Student: A glutamate sits on a strand of this site, near a pair of histidines. What suits a surface like that?

The target, a Thermogemmatispora peroxiredoxin: MTLTVAARLRLQENMTFLAETASGKLLPLTAAAEQGGAEEKLRPMELLPLALGACTGITVLSILRKKRLQITSYEVVVHSERAEHHPRVFTAFHVEHRIAGVALGQEVIERAIELSETKYCPVSAMLRAAAPITHSVTLLTPGEP

The starting antibody Fv: VH: QVQLQESGPGLVKPSETLSLTCTVSGFSSSSIMMHWVRQAPGKGLEWLGVILTPDSTYYNTPFTSRLTISVDTSKNQFSLKLSSVTAADTAVYYCARLPGLDKNHWGQGTLVTVSS VL: EIVLTQSPDFQSVTPKEKVTITCRASQSVGARLHWYQQKPDQSPKLLIKHSAELLSGIPSRFSGSGSGTDFTLTINSLEAEDAATYYCQQNFFLPLTFGQGTKLEIK

Here is the predicted structure of the unmutated complex.
Amino acid sequence: MTLTVAARLRLQENMTFLAETASGKLLPLTAAAEQGGAEEKLRPMELLPLALGACTGITVLSILRKKRLQITSYEVVVHSERAEHHPRVFTAFHVEHRIAGVALGQEVIERAIELSETKYCPVSAMLRAAAPITHSVTLLTPGEP
Amino acid sequence: QVQLQESGPGLVKPSETLSLTCTVSGFSSSSIMMHWVRQAPGKGLEWLGVILTPDSTYYNTPFTSRLTISVDTSKNQFSLKLSSVTAADTAVYYCARLPGLDKNHWGQGTLVTVSS
Amino acid sequence: EIVLTQSPDFQSVTPKEKVTITCRASQSVGARLHWYQQKPDQSPKLLIKHSAELLSGIPSRFSGSGSGTDFTLTINSLEAEDAATYYCQQNFFLPLTFGQGTKLEIK
């Protein structure tokens, strides 16, 4: 079901909320284990690296495919730095692009990342107001892990 | 207040391994990325690499075969090892937090001289 | 690798004059270009982040501008204490890179 609000979260058990997105998707979110949270469920701060990696990866993939490039594998790894003292904000992100494709070159991947960062990825645009975001590219041989 | 302090031998013989540590106080080493930069006497700044998480590093291309960057979170220490050194590796070595924000911190630097 | 080329390499300037230092990147870095000041026997000190954002405590005579590939650091009324070497630095892609430096001296 689609909500008219951006999100709705309802307390379930202990420190766990069931979140519902505007499009009706469900996701349990919980506190850290030392505050009574469930170890197997996501914490709110895990959503930010995931959103950055997903938005960046989807945008870059879309740009490369519009150039008629065949991508055979693509893994986006997000690293972060956090402040020591509360509210323990993210102070840096690094987005590692591990990618393979047919006749895929370093320069075209870097151009797609630049377009994502400057024009198309709203998550990166929002997050880089709070913390720097850097990138690296590992161009893999097709079929290798 | 975060402080970074480089330490290691000031003199290293050619062909040996240069070993430095960067001790962090006022901040947990498990929650920060640490960069290493060097500066040869009278020269510019040269980025060596970064440890992104304990399991992930990125080295500048000229150093990929000689450089190891690691962290010991129990000691709050970052380490740099550079193997097979020559006189060209003589420099002031810095550890630094580098995405160029208000939280950007450099150590004081430590001079390492490579000489017989 | 993104090469940053500064101009000039060296400049001798009179106090109170305006100084302009440029940095050209070999490919776009967006606004992820930062400026450092380094005095002899000291660690670099961050002056400007993200092309134009002046850090707290840095005198307002310093300013930065630019995006993409062309960037400028300006000192609008040079003081004697501004004698130093200035570096631009990008953090869009690894490896991180610095410009070769611009040394300013006071006449």

Tutor: Every structure and effect here is a model's prediction, plausible but untested. HC and LC mark the antibody's heavy and light chains, each numbered sequentially; unmarked residues, like that glutamate, E81, are the target's. Each round builds on the baseline, the best design so far.

Student: What does HC I32F + LC F93R do?

Tutor: HC I32 rests against E81, and LC F93 against E110, I113 and H135. Predicted affinity is much lower. No reliable bound arrangement emerges, so contacts cannot say why.

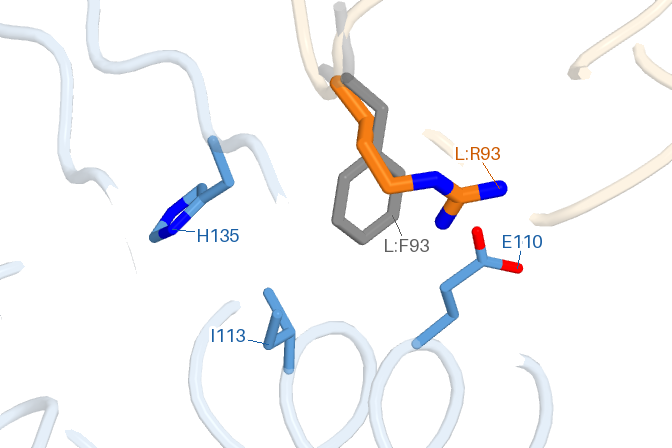
LC F93R beside E110, I113 and H135, with the old side chain gray, the new orange and target residues blue. These views use one predicted model apiece and draw its polar contacts as dashes; the text follows the consensus of the predictions, so the two can differ.

Student: And HC L52F + LC R32K?

Tutor: HC L52 touches H79 and H94. LC R32 forms a salt bridge with E117 and hydrogen-bonds to the I133 backbone, but lies near the similarly positive R128. Predicted affinity increases, making this the baseline. Phenylalanine meets both histidines, while lysine keeps both bonds without crowding R128. Less repulsion or fuller packing could explain it.

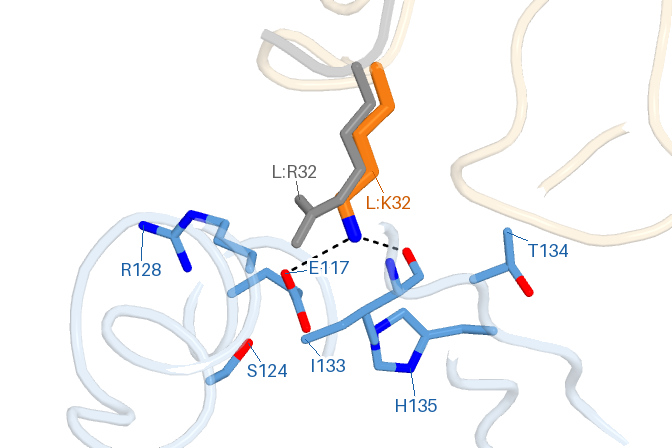
LC R32K with E117, R128 and I133.

Student: What about HC R97L + LC K32E?

Tutor: HC R97 pairs with E81, and LC K32 with E117. This version is expected to be a weaker binder. Leucine only grazes E81, and the new glutamate lies against R128. Losing both salt bridges is the likely cost.

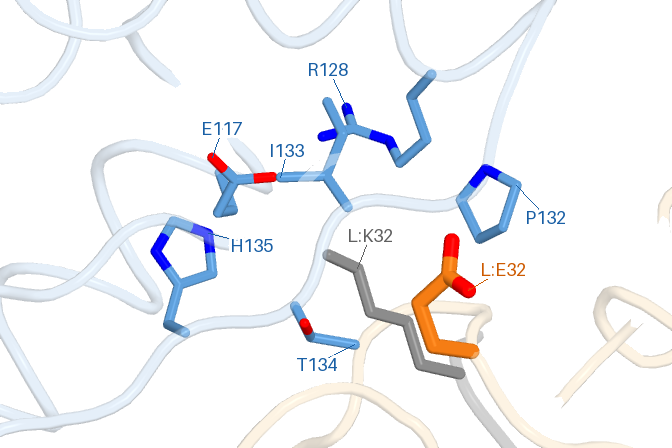
LC K32E with E117 and R128.

Student: How does HC F27L + HC G100H fare?

Tutor: HC F27 touches E84, while HC G100 has no steady partner. Predicted affinity is essentially unchanged, so the baseline stays. Leucine still meets E84, and histidine hydrogen-bonds to E81 and T91. Those bonds may only repay the cost of displacing water.

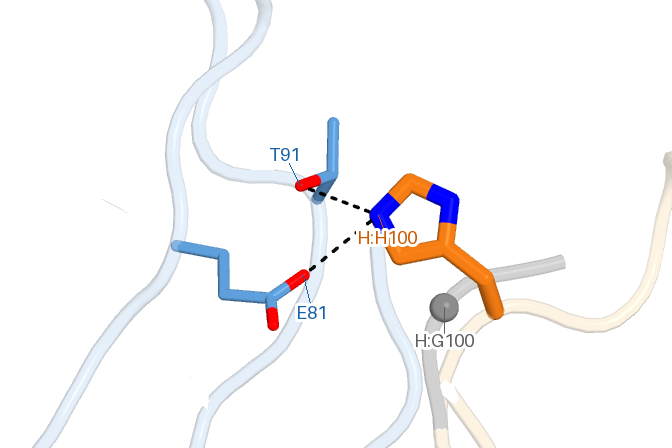
HC G100H with E81 and T91.

Student: And HC F52N + HC Y58L?

Tutor: HC F52 covers H79 and H94, and HC Y58 lies against S136. The calculation strongly disfavors the pair. Asparagine retains only H79, and leucine meets H94 instead of S136. Giving up two broad aromatic faces probably thins the packing over these strands.

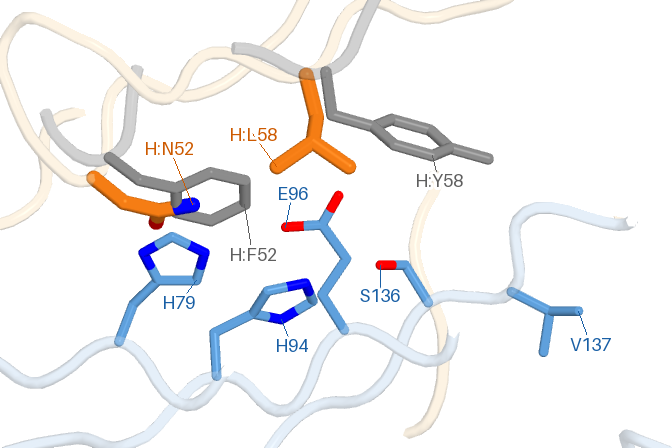
HC F52N + HC Y58L with H79, H94 and S136.

Student: What comes of HC S31L + LC F93M?

Tutor: HC S31 skims S80, E81 and R82; LC F93 sits on E110, I113 and H135. Predicted affinity decreases. Leucine just brushes E81, while methionine keeps the ring's partners and adds S136 and V137. More contacts need not mean a better fit, and they leave this result unexplained.

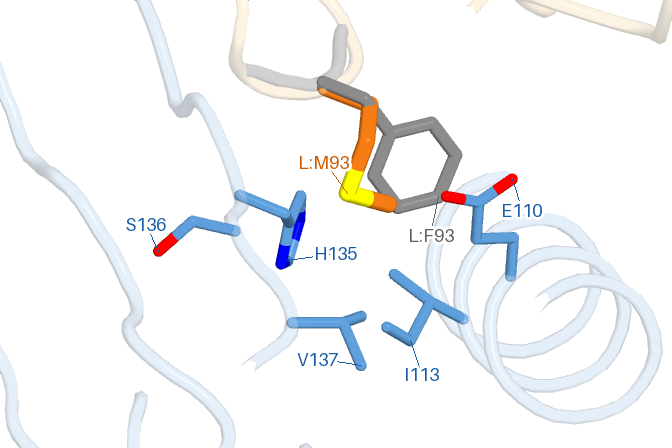
LC F93M with E110, I113, H135, S136 and V137.

Student: What about HC F27Y + HC M33V?

Tutor: HC F27 meets E84. HC M33 spans H79, S80, E81, A92 and H94, with a backbone hydrogen bond to E81. Predicted affinity decreases sharply, and the model finds no convincing complex. Short, branched valine may be unable to fill that patch, though the tyrosine could contribute.

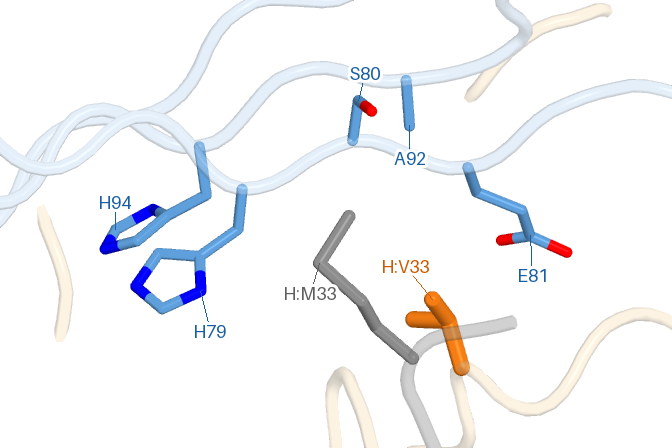
HC M33V with H79, E81, A92 and H94.

Student: And HC M33Y + LC F92N?

Tutor: HC M33 occupies that same patch. LC F92 contacts I113, E114, E117 and H135, bonding backbone to backbone with H135. This is expected to be a far weaker binder. Its placement is uncertain, but burying a hydroxyl or removing the LC ring could be costly.

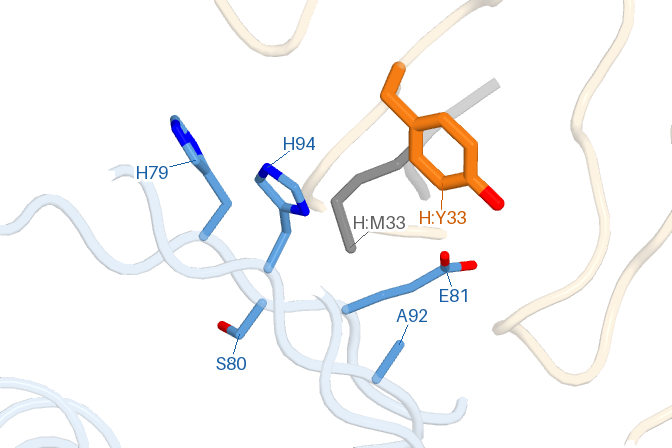
HC M33Y with H79, E81, A92 and H94.

Student: How about HC P99V + LC L94H?

Tutor: HC P99 grazes P132. LC L94 touches the target's H94 and S136 and shares a backbone hydrogen bond with H135. Predicted affinity is lower. Valine reaches A92 and P132, and histidine keeps leucine's contacts. However, LC S28 loses its packing against E114, and LC F92 against I113, suggesting a less snug LC fit.

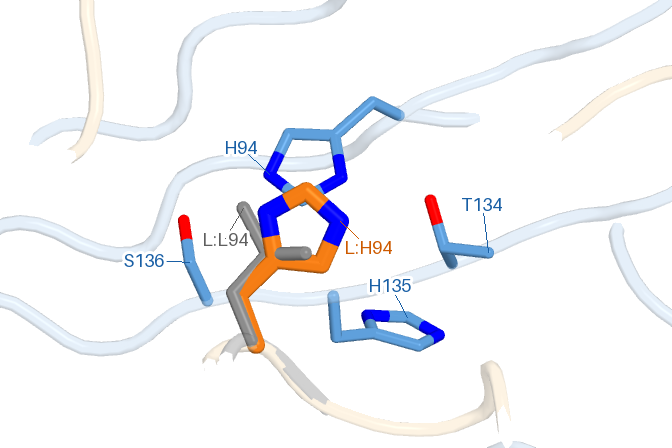
LC L94H with the target's H94, H135 and S136.

Student: What if it is LC Q27G + LC L94H?

Tutor: LC Q27 hydrogen-bonds to E110, and LC L94 has the contacts just described. Predicted affinity is far lower, with no dependable structure to inspect. Losing the E110 bond may compound a poorly suited histidine, but neither change appears alone.

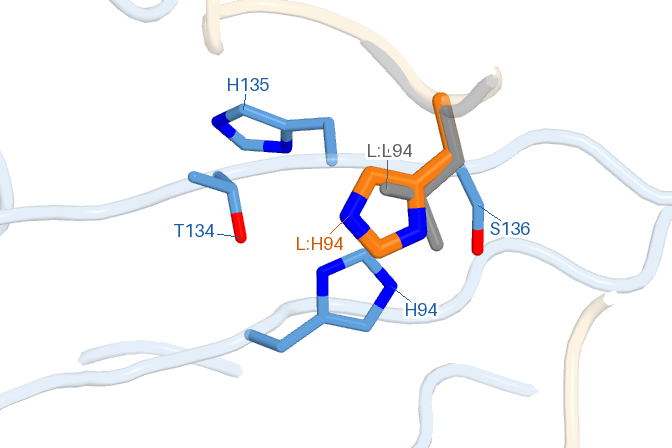
LC L94H with the target's H94, T134, H135 and S136.

Student: And HC Y58A + LC F93Q?

Tutor: HC Y58 leans on S136, and LC F93 on E110, I113 and H135. This round is heavily disfavored by the calculation. The antibody has no clear placement; lost aromatic packing is a plausible cause.

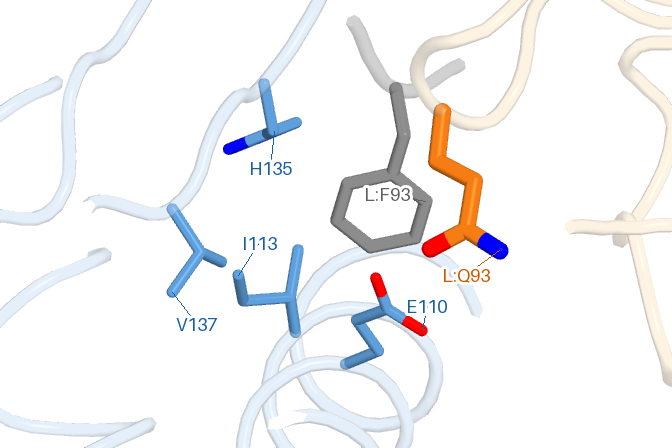
LC F93Q with E110, I113 and H135.

Student: What does HC R97Y + LC S28G give?

Tutor: HC R97 makes the E81 salt bridge, and LC S28 hydrogen-bonds to E114. A weaker binder is expected. Tyrosine touches E81 without balancing its charge, and glycine hardly reaches E114. Both glutamates lose polar partners, which probably explains it.

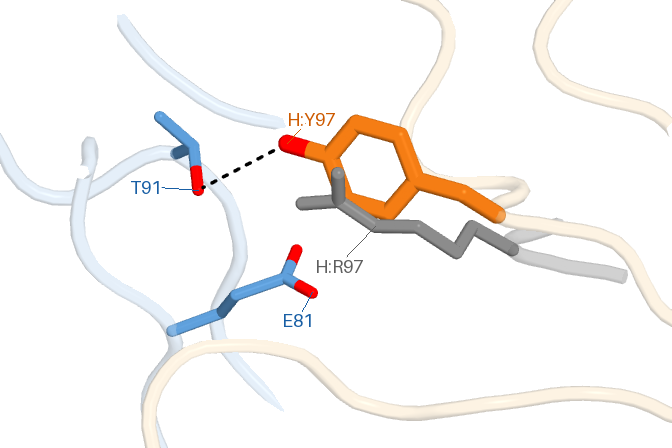
HC R97Y with E81 and T91.

Student: How about HC M33F + LC N91S?

Tutor: HC M33 lies across the patch around H79 and H94, and LC N91 touches T134. Predicted affinity is higher, and both changes join the baseline. Phenylalanine keeps all of methionine's contacts, serine only brushes I133 and T134, and LC K32 gains packing against E117. The rigid ring may fill the patch better, or the smaller serine may let its neighbors settle.

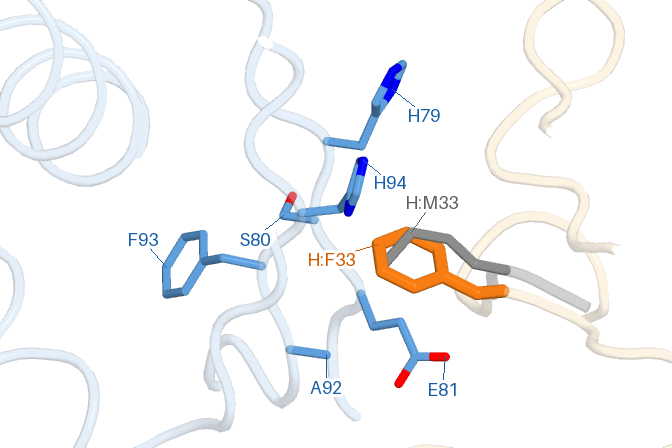
HC M33F with H79, S80, E81, A92 and H94.

Student: And HC F33Y + HC R97Q?

Tutor: HC F33 covers that patch, including E81, the charge partner of HC R97. Predicted affinity decreases steeply, leaving no trustworthy bound structure. Both rounds with tyrosine at HC 33 go badly, hinting that its hydroxyl fits poorly, though neutral glutamine also forfeits the salt bridge.

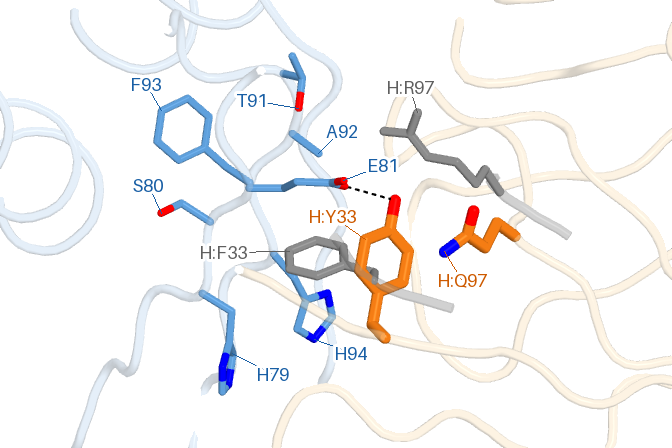
HC F33Y + HC R97Q with H79, E81 and H94.

Student: What about HC P54D + HC L101K?

Tutor: HC P54 has no lasting contact, and HC L101 rests on P132. The calculation favors this pair, which becomes the baseline. Aspartate lightly touches H79, lysine lies against A130, and HC S56 loses a hydrogen bond to H79. These contacts don't readily explain the gain.

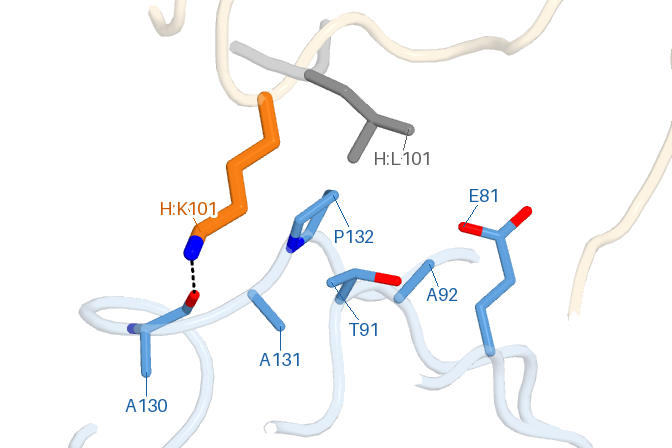
HC L101K with A130, A131 and P132.

Student: Which design comes out best overall?

Tutor: The one carrying HC M33F + HC L52F + HC P54D + HC L101K + LC R32K + LC N91S. It is expected to be a much stronger binder than the start, with a confidently modelled interface.

Its sequence: VH: QVQLQESGPGLVKPSETLSLTCTVSGFSSSSIFMHWVRQAPGKGLEWLGVIFTDDSTYYNTPFTSRLTISVDTSKNQFSLKLSSVTAADTAVYYCARLPGKDKNHWGQGTLVTVSS VL: EIVLTQSPDFQSVTPKEKVTITCRASQSVGAKLHWYQQKPDQSPKLLIKHSAELLSGIPSRFSGSGSGTDFTLTINSLEAEDAATYYCQQSFFLPLTFGQGTKLEIK

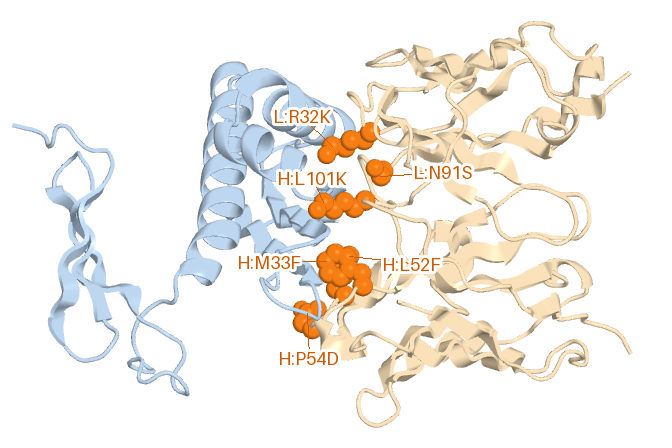
The whole final complex, with the target pale blue, the binder pale orange and changed side chains as orange spheres.

Student: So what does this target want from a binder?

Tutor: The predictions favor partners for its glutamates: arginine at HC 97 for E81, lysine at LC 32 for E117, and hydrogen-bonding side chains at LC 27 and LC 28 for E110 and E114. They also favor phenylalanines at HC 33 and HC 52 over H79 and H94, and at LC 92 and LC 93 against I113 and H135, with HC Y58 and LC L94 covering S136.

Because the changes come in pairs, individual preferences remain inferences. Still, the predictions argue against removing the salt bridges, trading those rings for small or polar side chains, and placing tyrosine or valine at HC 33 or histidine at LC 94.